Biochemist: The target is coenzyme PQQ synthesis protein D (PqqD) from Micrococcaceae.

Target sequence: MRKNTTRTVEAGDVFQPSPKITFNVDDDGVTVFDARGGTYWRGNATAADVMAAIEQNLQVGDVVDKISESYGVDPHRVRRDVHALIGELQQSGIIRRVSL

Starting minibinder: PPPRRGVAGEQRRLDTQEEQEEFLADFIVAKAARRVGGLTEEDIEELRRKARELVAGSVEHPEEKYRALLAEAERLRRESQ

This is the structural model for those sequences.
């Protein structure tokens, strides 16, 4: 049985893609292959932007700021959505919190 | 586009080793072909053959397999003079 020991996503957290995945951004989203369970994950355009930013080692707060500025959207709304998405990606094992 | 509400994505399972190999092979071909650009249909078919060789028997280390295929795609692009 797999145990998921995650904590709340914080603005100062840094995540990175799991070494067991590969991902591809296309015209309207992102596809992730996960070798661990032979699964794939298909995400929308926001997920693609988040994955690209995580690959660049940005702190979560910086990811929120980048996306909010790029789309001209209220940072509070963007923060809520990005935090939820990062939590989902962590729960799925697609990304990992960097240990500090 | 602005962030979307609700489910941002969906996970799917590939039930057999054969399905996983086929998916990964197709996946890394698409990724490499998009990255390199300008490949002919014949070049893409060659990448498919190479990708199937790379994934045969194991889908482990998918990023390494992608990078190997990318190198082949870059070679094909240069040779398509």
């Amino acid at each position: 049985m797999r145990k998921n020991t995650t904590r709340t996503v914080e603005a100062g957290d840094v995540f990175q893609p799991s070494p067991k995945i590969t991902f591809n951004v296309d015209d309207d989203g992102v596809t992730v292959f996960d070798a661990r369970g032979g699964t794939y994950w298909r995400g929308n355009a926001t997920a693609a932007d988040v994955m690209a930013a995580i690959e660049q080692n940005l702190q979560v707060g910086d990811v929120v700021d980048k996306i909010s500025e790029s789309y001209g959207v209220d940072p509070h709304r963007v923060r809520r959505d990005v935090h939820a998405l990062i939590g989902e990606l962590q729960q799925s094992g697609i990304i990992r919190r960097v240990s500090l | 586009p602005p962030p979307r509400r609700g489910v941002a994505g969906e996970q799917r399972r590939l039930d057999t080793q054969e399905e996983q190999e086929e998916f990964l092979a197709d996946f890394i071909v698409a990724k490499a072909a998009r990255r390199v650009g300008g490949l002919t249909e014949e070049d893409i078919e060659e990448l498919r053959r190479k990708a199937r060789e790379l994934v045969a028997g194991s889908v482990e280390h998918p990023e390494e397999k992608y990078r190997a295929l990318l190198a082949e795609a870059e070679r094909l692009r240069r040779e398509s003079q």

Structural biologist: All structures and binding effects here are model predictions, not experimental findings.

Biochemist: In the first round, would Glu10Trp with Lys31Met hurt binding?

Structural biologist: Yes, it's predicted to hurt badly. In the starting binder, strand residue Glu10 pairs backbones with the target's Arg42, while Lys31, in the first helix, hydrogen-bonds to the target's Thr22 and Phe23 backbone. Methionine cannot replace lysine's amino group, but the variant has no reliable docking arrangement, and the substitutions' effects can't be separated.

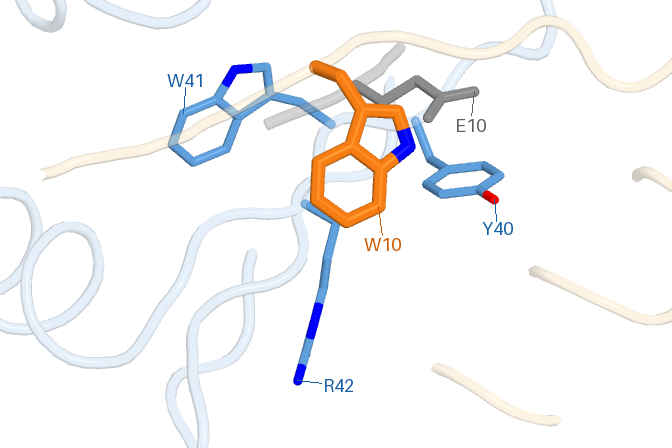
Glu10Trp beside the target's Tyr40, Trp41 and Arg42, with the old side chain gray, the new one orange and target residues blue. Dashes in these pictures mark polar contacts in a single prediction; the text goes by what most predictions agree on, which may be fewer bonds.

Biochemist: Is Pro62Gly an improvement or a regression over the running best?

Structural biologist: A large predicted regression. Pro62, in the binder's third helix, rests against the target's Ile21, Thr22, Phe33 and Ala35. Glycine only grazes Thr22, and the binder's Lys31 and Glu63 lose their hydrogen bonds to that threonine. The ring probably both fills space and steadies its surroundings.

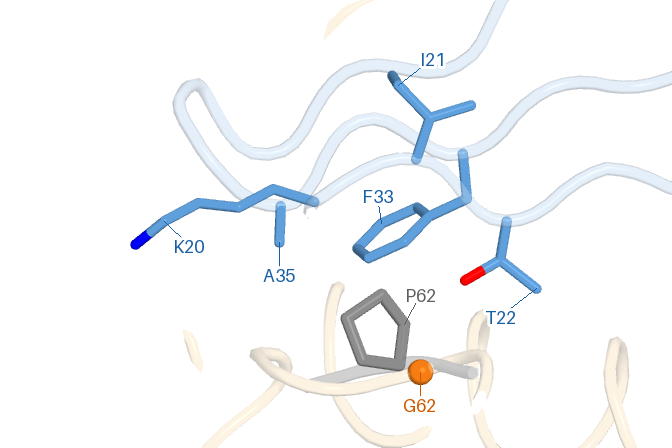
Pro62Gly with the target's Ile21, Thr22, Phe33 and Ala35.

Biochemist: How does Phe27Trp affect recognition of the target?

Structural biologist: Predicted recognition suffers greatly. From the first helix, tryptophan touches the same target residues as phenylalanine: Thr22, Phe23, Asn24 and Thr31. However, the binder's Lys31 and Pro62 lose their hold on Thr22, so the larger ring may crowd them out.

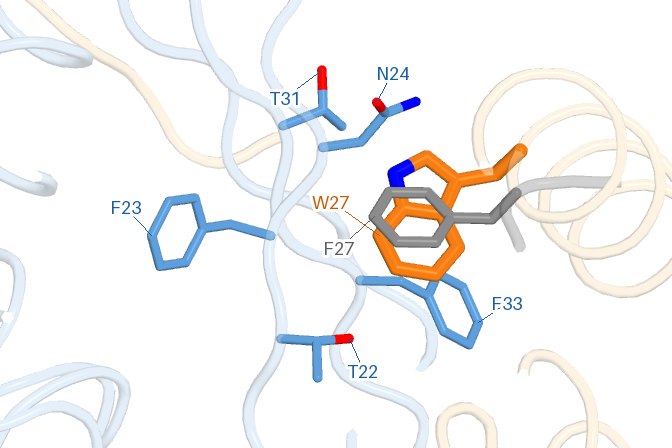
Phe27Trp with the target's Thr22, Phe23, Asn24 and Thr31.

Biochemist: Would Arg5Gln with Phe27Ser weaken binding?

Structural biologist: Yes, it's expected to. Serine gives up phenylalanine's contacts and just brushes the target's Asn24. In the binder's opening loop, Gln5 skims the target's Arg77 and Asp81, where arginine had no lasting contact, and Val7 gains the target's Thr46 and Ala47. I suspect the space left at 27, though both positions change together.

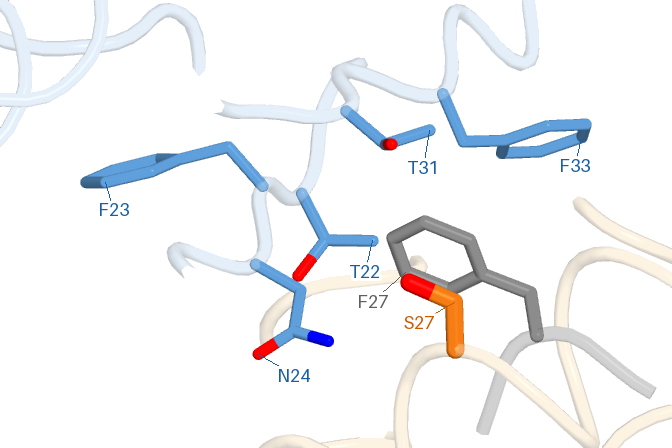
Phe27Ser with the target's Thr22, Phe23, Asn24 and Thr31.

Biochemist: Is Lys31Met with Val59Ile a step forward or back?

Structural biologist: A step back, in the prediction. Methionine lies against the target's Thr22 and Asn24 without lysine's hydrogen bonds. Ile59, in a binder loop, keeps valine's contact with the target's Phe33 and adds Ala35, but the binder's Leu14 loses Phe33. The missing hydrogen bonds are a plausible cause, though not an isolated one.

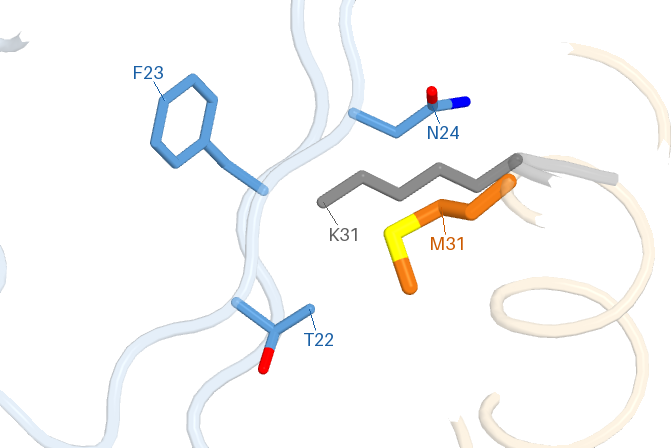
Lys31Met with the target's Thr22, Phe23 and Asn24.

Biochemist: Help me understand what Arg13Asn with Arg34Thr does to recognition.

Structural biologist: Predicted recognition is essentially the same. Strand position 13 only skirts the target's Gly38 and Thr39 with either residue. In the first helix, Thr34 gives up arginine's contact with the target's Asp26 and salt bridge to Asp27, so that bridge seems dispensable. The starting design remains the running best.

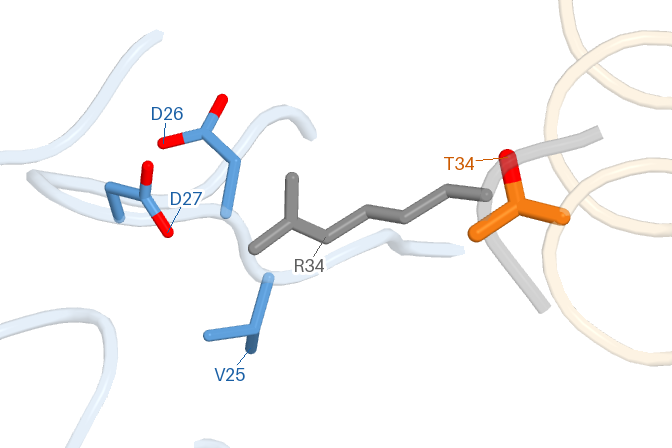
Arg34Thr with the target's Val25, Asp26 and Asp27.

Biochemist: Would Ala8Phe with Gln11Leu hurt how the binder sticks?

Structural biologist: Yes, severely, by the prediction. The binder's loop residue Ala8 pairs backbones with the target's Asn44 and touches Leu85, while strand residue Gln11 hydrogen-bonds to the target's Thr39. Leucine's side chain cannot make that bond, but with no trustworthy model of this complex, I can't assign the blame.

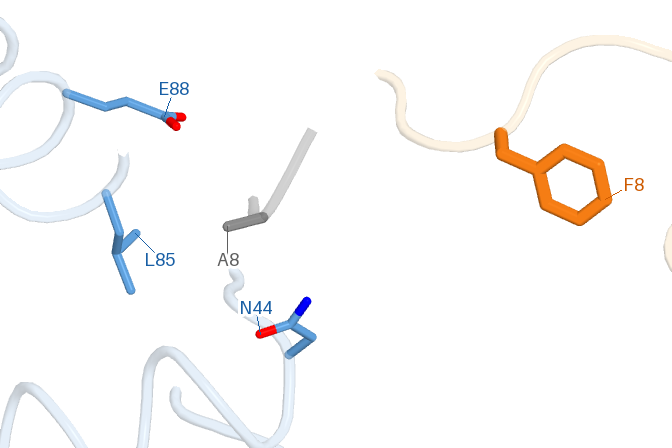
Ala8Phe laid onto the earlier design's pose, with the target's Asn44, Leu85 and Glu88.

Biochemist: Is Gln20Arg an improvement or a regression?

Structural biologist: Neither; it's predicted to perform on par. Both side chains reach from the first helix to the target's Gly38. The added charge finds no partner, and the substitution isn't kept.

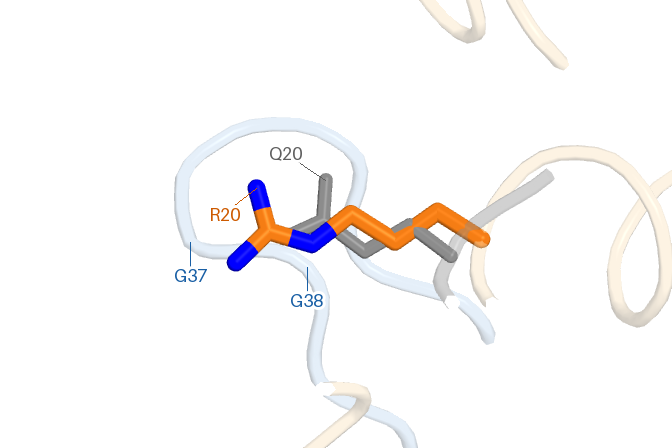
Gln20Arg with the target's Gly37 and Gly38.

Biochemist: What happens to recognition with Ala30Asp and Lys31Pro?

Structural biologist: It's predicted to suffer heavily, with no convincing bound arrangement. The binder's Ala30 has only glancing contact with the target's Asn24, and aspartate brings a charge there. Proline removes Lys31's hydrogen bonds and tends to break a helix. Either could contribute.

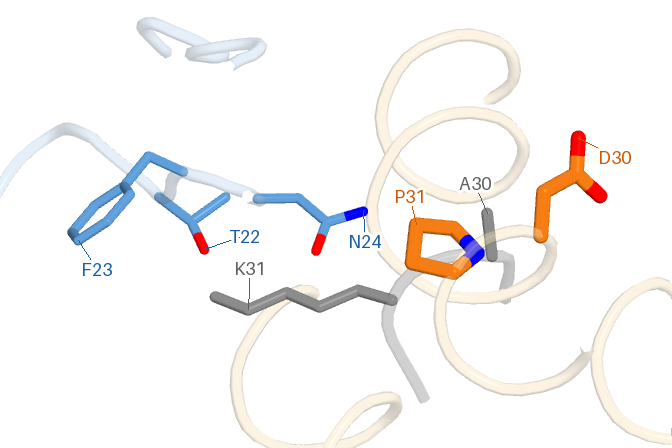
Lys31Pro and Ala30Asp laid onto the earlier design's pose, with the target's Thr22, Phe23 and Asn24.

Biochemist: Would Ala8Tyr with Gln11Arg hurt binding?

Structural biologist: No, it should help, according to the prediction. Tyr8 keeps alanine's contacts with the target's Asn44 and Leu85 and adds a hydrogen bond to the Asp81 backbone. Arg11 keeps the bond to the target's Thr39, adding a salt bridge to Asp34 and a hydrogen bond to the Ser92 backbone. Phenylalanine and leucine lacked these polar groups, which may explain the contrast, though the credit belongs to the pair. Both carry forward into the new running best.

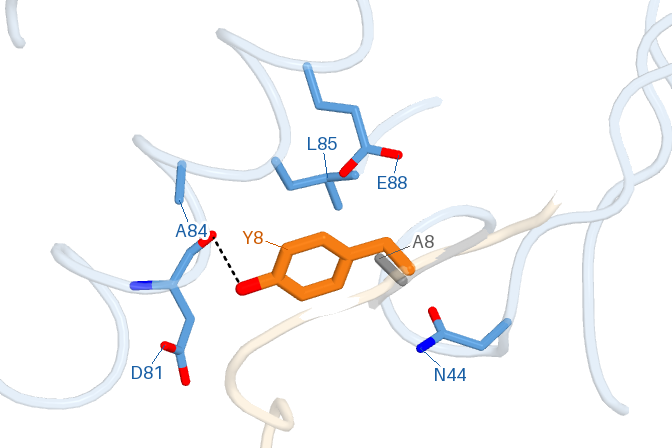
Ala8Tyr with the target's Asn44, Asp81 and Leu85.

Biochemist: Is Arg11Met with Arg12Leu better or worse than that running best?

Structural biologist: Far worse, as modelled, and no dependable complex emerges. Methionine cannot supply Arg11's salt bridge or side-chain hydrogen bonds. The binder's Arg12 pairs backbones with the target's Tyr40 and lies against it. Leucine could in principle keep that pairing, so I suspect position 11, without being able to single it out.

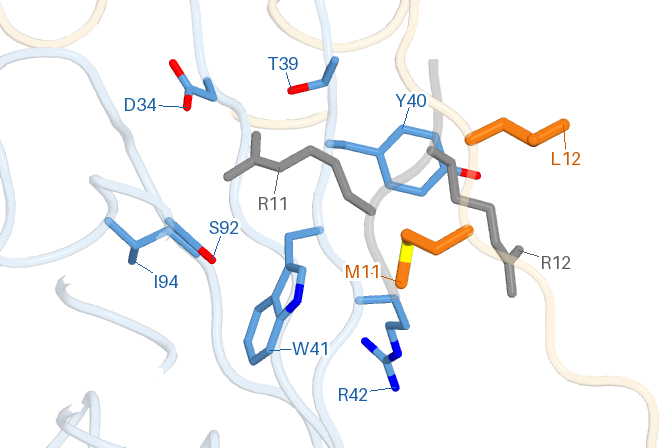
Arg11Met and Arg12Leu laid onto the earlier design's pose, with the target's Asp34, Thr39, Tyr40 and Ser92.

Biochemist: I wonder how Phe27Leu affects recognition.

Structural biologist: Predicted recognition improves. Leucine keeps the target's Asn24 and Thr31, lets go of Thr22 and Phe23, and reaches Phe33. Given the tryptophan and serine variants, I infer that this spot suits a medium-sized hydrophobic side chain that fills it without crowding. Leu27 joins Tyr8 and Arg11 in the running best.

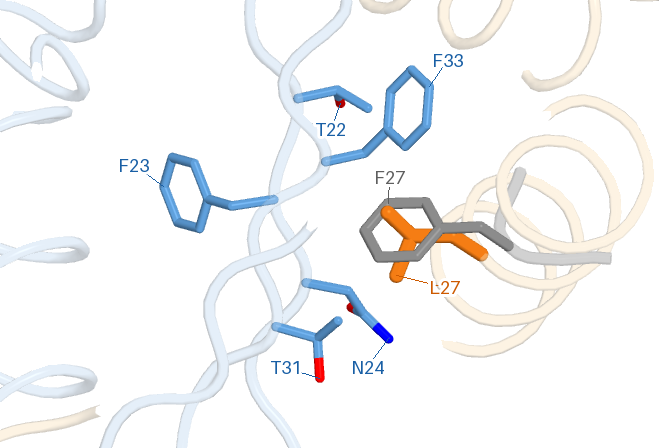
Phe27Leu with the target's Asn24, Thr31 and Phe33.

Biochemist: Would Lys31Arg hurt binding?

Structural biologist: Yes, it's predicted to hurt. Arginine retains lysine's hydrogen bonds to the target's Thr22 and Phe23 and even adds a salt bridge to the target's Glu55. The contacts don't explain this result.

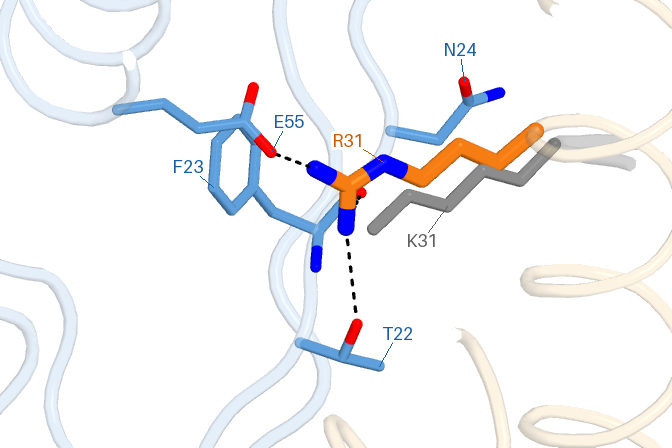
Lys31Arg with the target's Thr22, Phe23 and Glu55.

Biochemist: Is Pro62Leu an improvement or a regression?

Structural biologist: Neither; predicted binding is comparable. Leucine covers the same target patch as proline: Lys20, Ile21, Thr22, Phe33 and Ala35, although the binder's Glu63 loses its bond to Thr22. Set beside glycine, this suggests that filling the patch matters more than the ring itself. Proline stays.

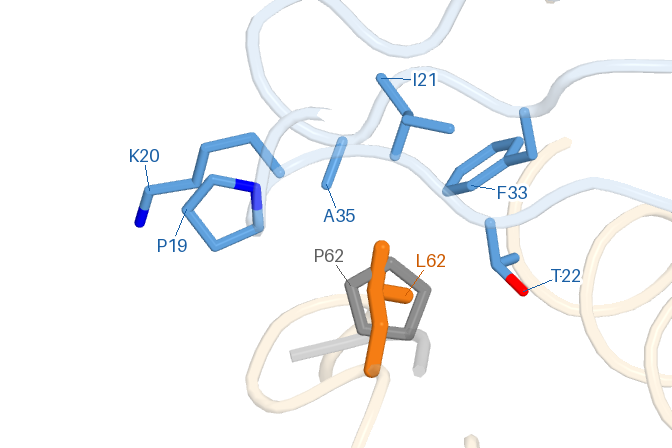
Pro62Leu with the target's Lys20, Ile21, Thr22, Phe33 and Ala35.

Biochemist: What does Pro3Met do to recognition?

Structural biologist: It looks essentially unchanged in the prediction. Neither the running best's proline nor the methionine makes lasting target contact from the opening loop, so there is probably little to gain or lose. It isn't carried forward.

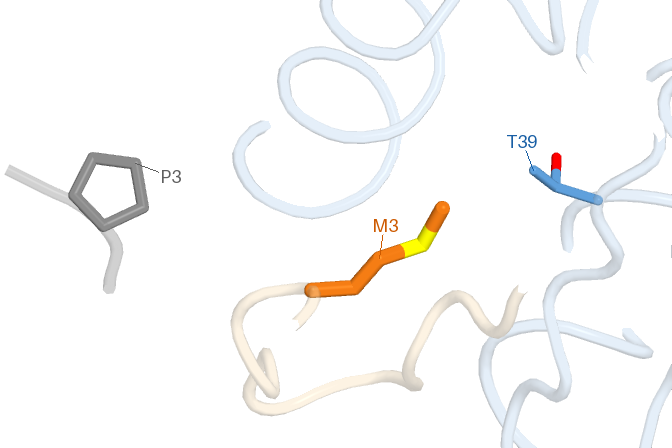
Pro3Met, with the old binder laid onto the new pose and the target's Thr39 drawn.

Biochemist: Would Arg34Tyr with Pro62Asn weaken binding?

Structural biologist: Yes, the predicted loss is large. Tyr34 drops the hydrogen bond arginine now makes to the target's Val25 backbone and only brushes Asn24. Asn62 trades proline's broad nonpolar contact for hydrogen bonds to the target's Lys20 backbone and Thr22, while the binder's Lys31 loses its own Thr22 bond. Since an earlier variant tolerated threonine at 34, I lean toward blaming 62, but tyrosine may contribute.

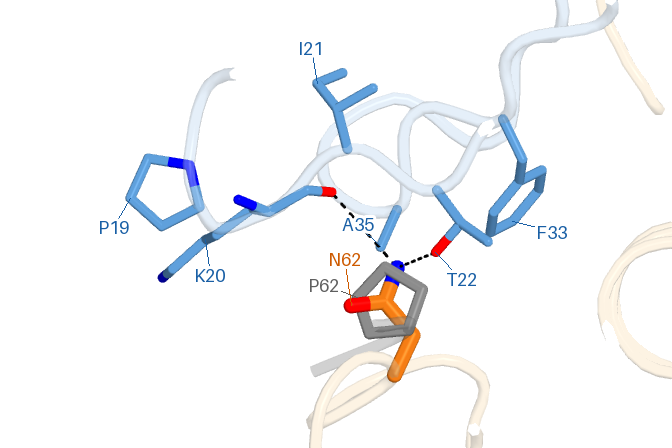
Pro62Asn with the target's Lys20, Ile21, Thr22, Phe33 and Ala35.

Biochemist: Is Ile28Pro an improvement or a regression?

Structural biologist: A large predicted regression, leaving no credible docked model. The binder's Ile28 hardly meets the target's Thr22, so lost contact is an unlikely cause. More probably, proline disrupts the helix carrying Leu27 and Lys31.

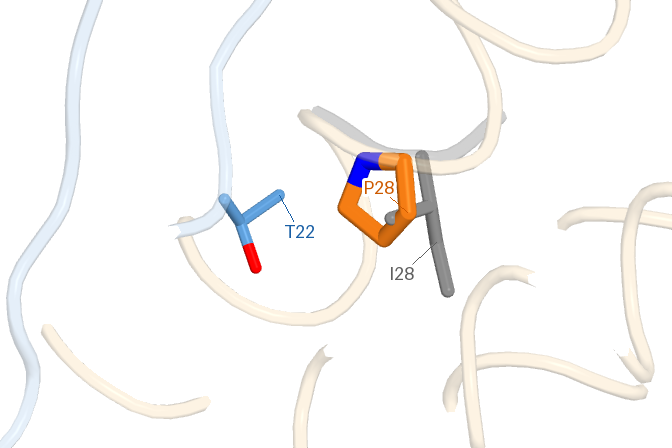
Ile28Pro beside the target's Thr22.

Biochemist: Which design comes out best overall?

Structural biologist: The one carrying Ala8Tyr, Gln11Arg and Phe27Leu. It is predicted to bind far better than the start, with a confidently modelled interface.

Final sequence: PPPRRGVYGERRRLDTQEEQEEFLADLIVAKAARRVGGLTEEDIEELRRKARELVAGSVEHPEEKYRALLAEAERLRRESQ

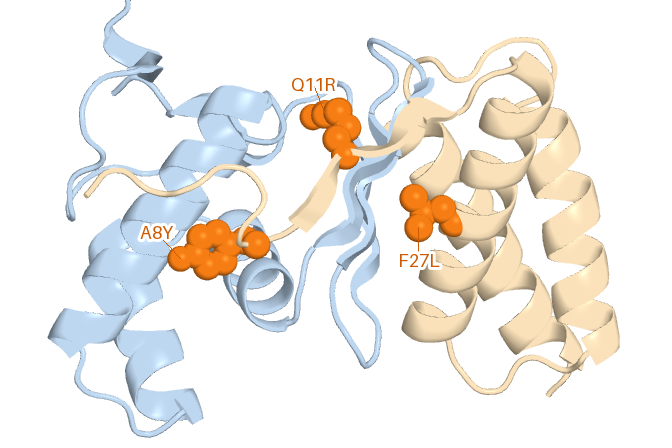
The final complex, with the target pale blue, the binder pale orange and side chains that differ from the start as orange spheres.

Biochemist: So what does this target want from a binder?

Structural biologist: The predictions favor backbone pairing from binder positions 8, 10, 12 and 14 to the target's Asn44, Arg42, Tyr40 and Gly38. Along that stretch they favor tyrosine at 8 together with arginine at 11, whose polar tips reach the target's Asp81, Asp34 and Ser92.

Around the target's Phe33, the modelled interface rests on the binder's hydrophobic Leu14, Phe23, Leu24, Leu27, Val59 and Pro62. Leucine is the best residue tried at 27, and proline or leucine suits 62. Lysine is preferred at 31, bonding to the target's Thr22 and Phe23, even over arginine. Positions 3, 13, 20 and 34 tolerate some change.

The predictions argue against proline within the first helix, tryptophan at 27 and glycine at 62. Less certainly, because they came with other substitutions, they also disfavor serine at 27, asparagine at 62 and nonpolar side chains at 11 and 31.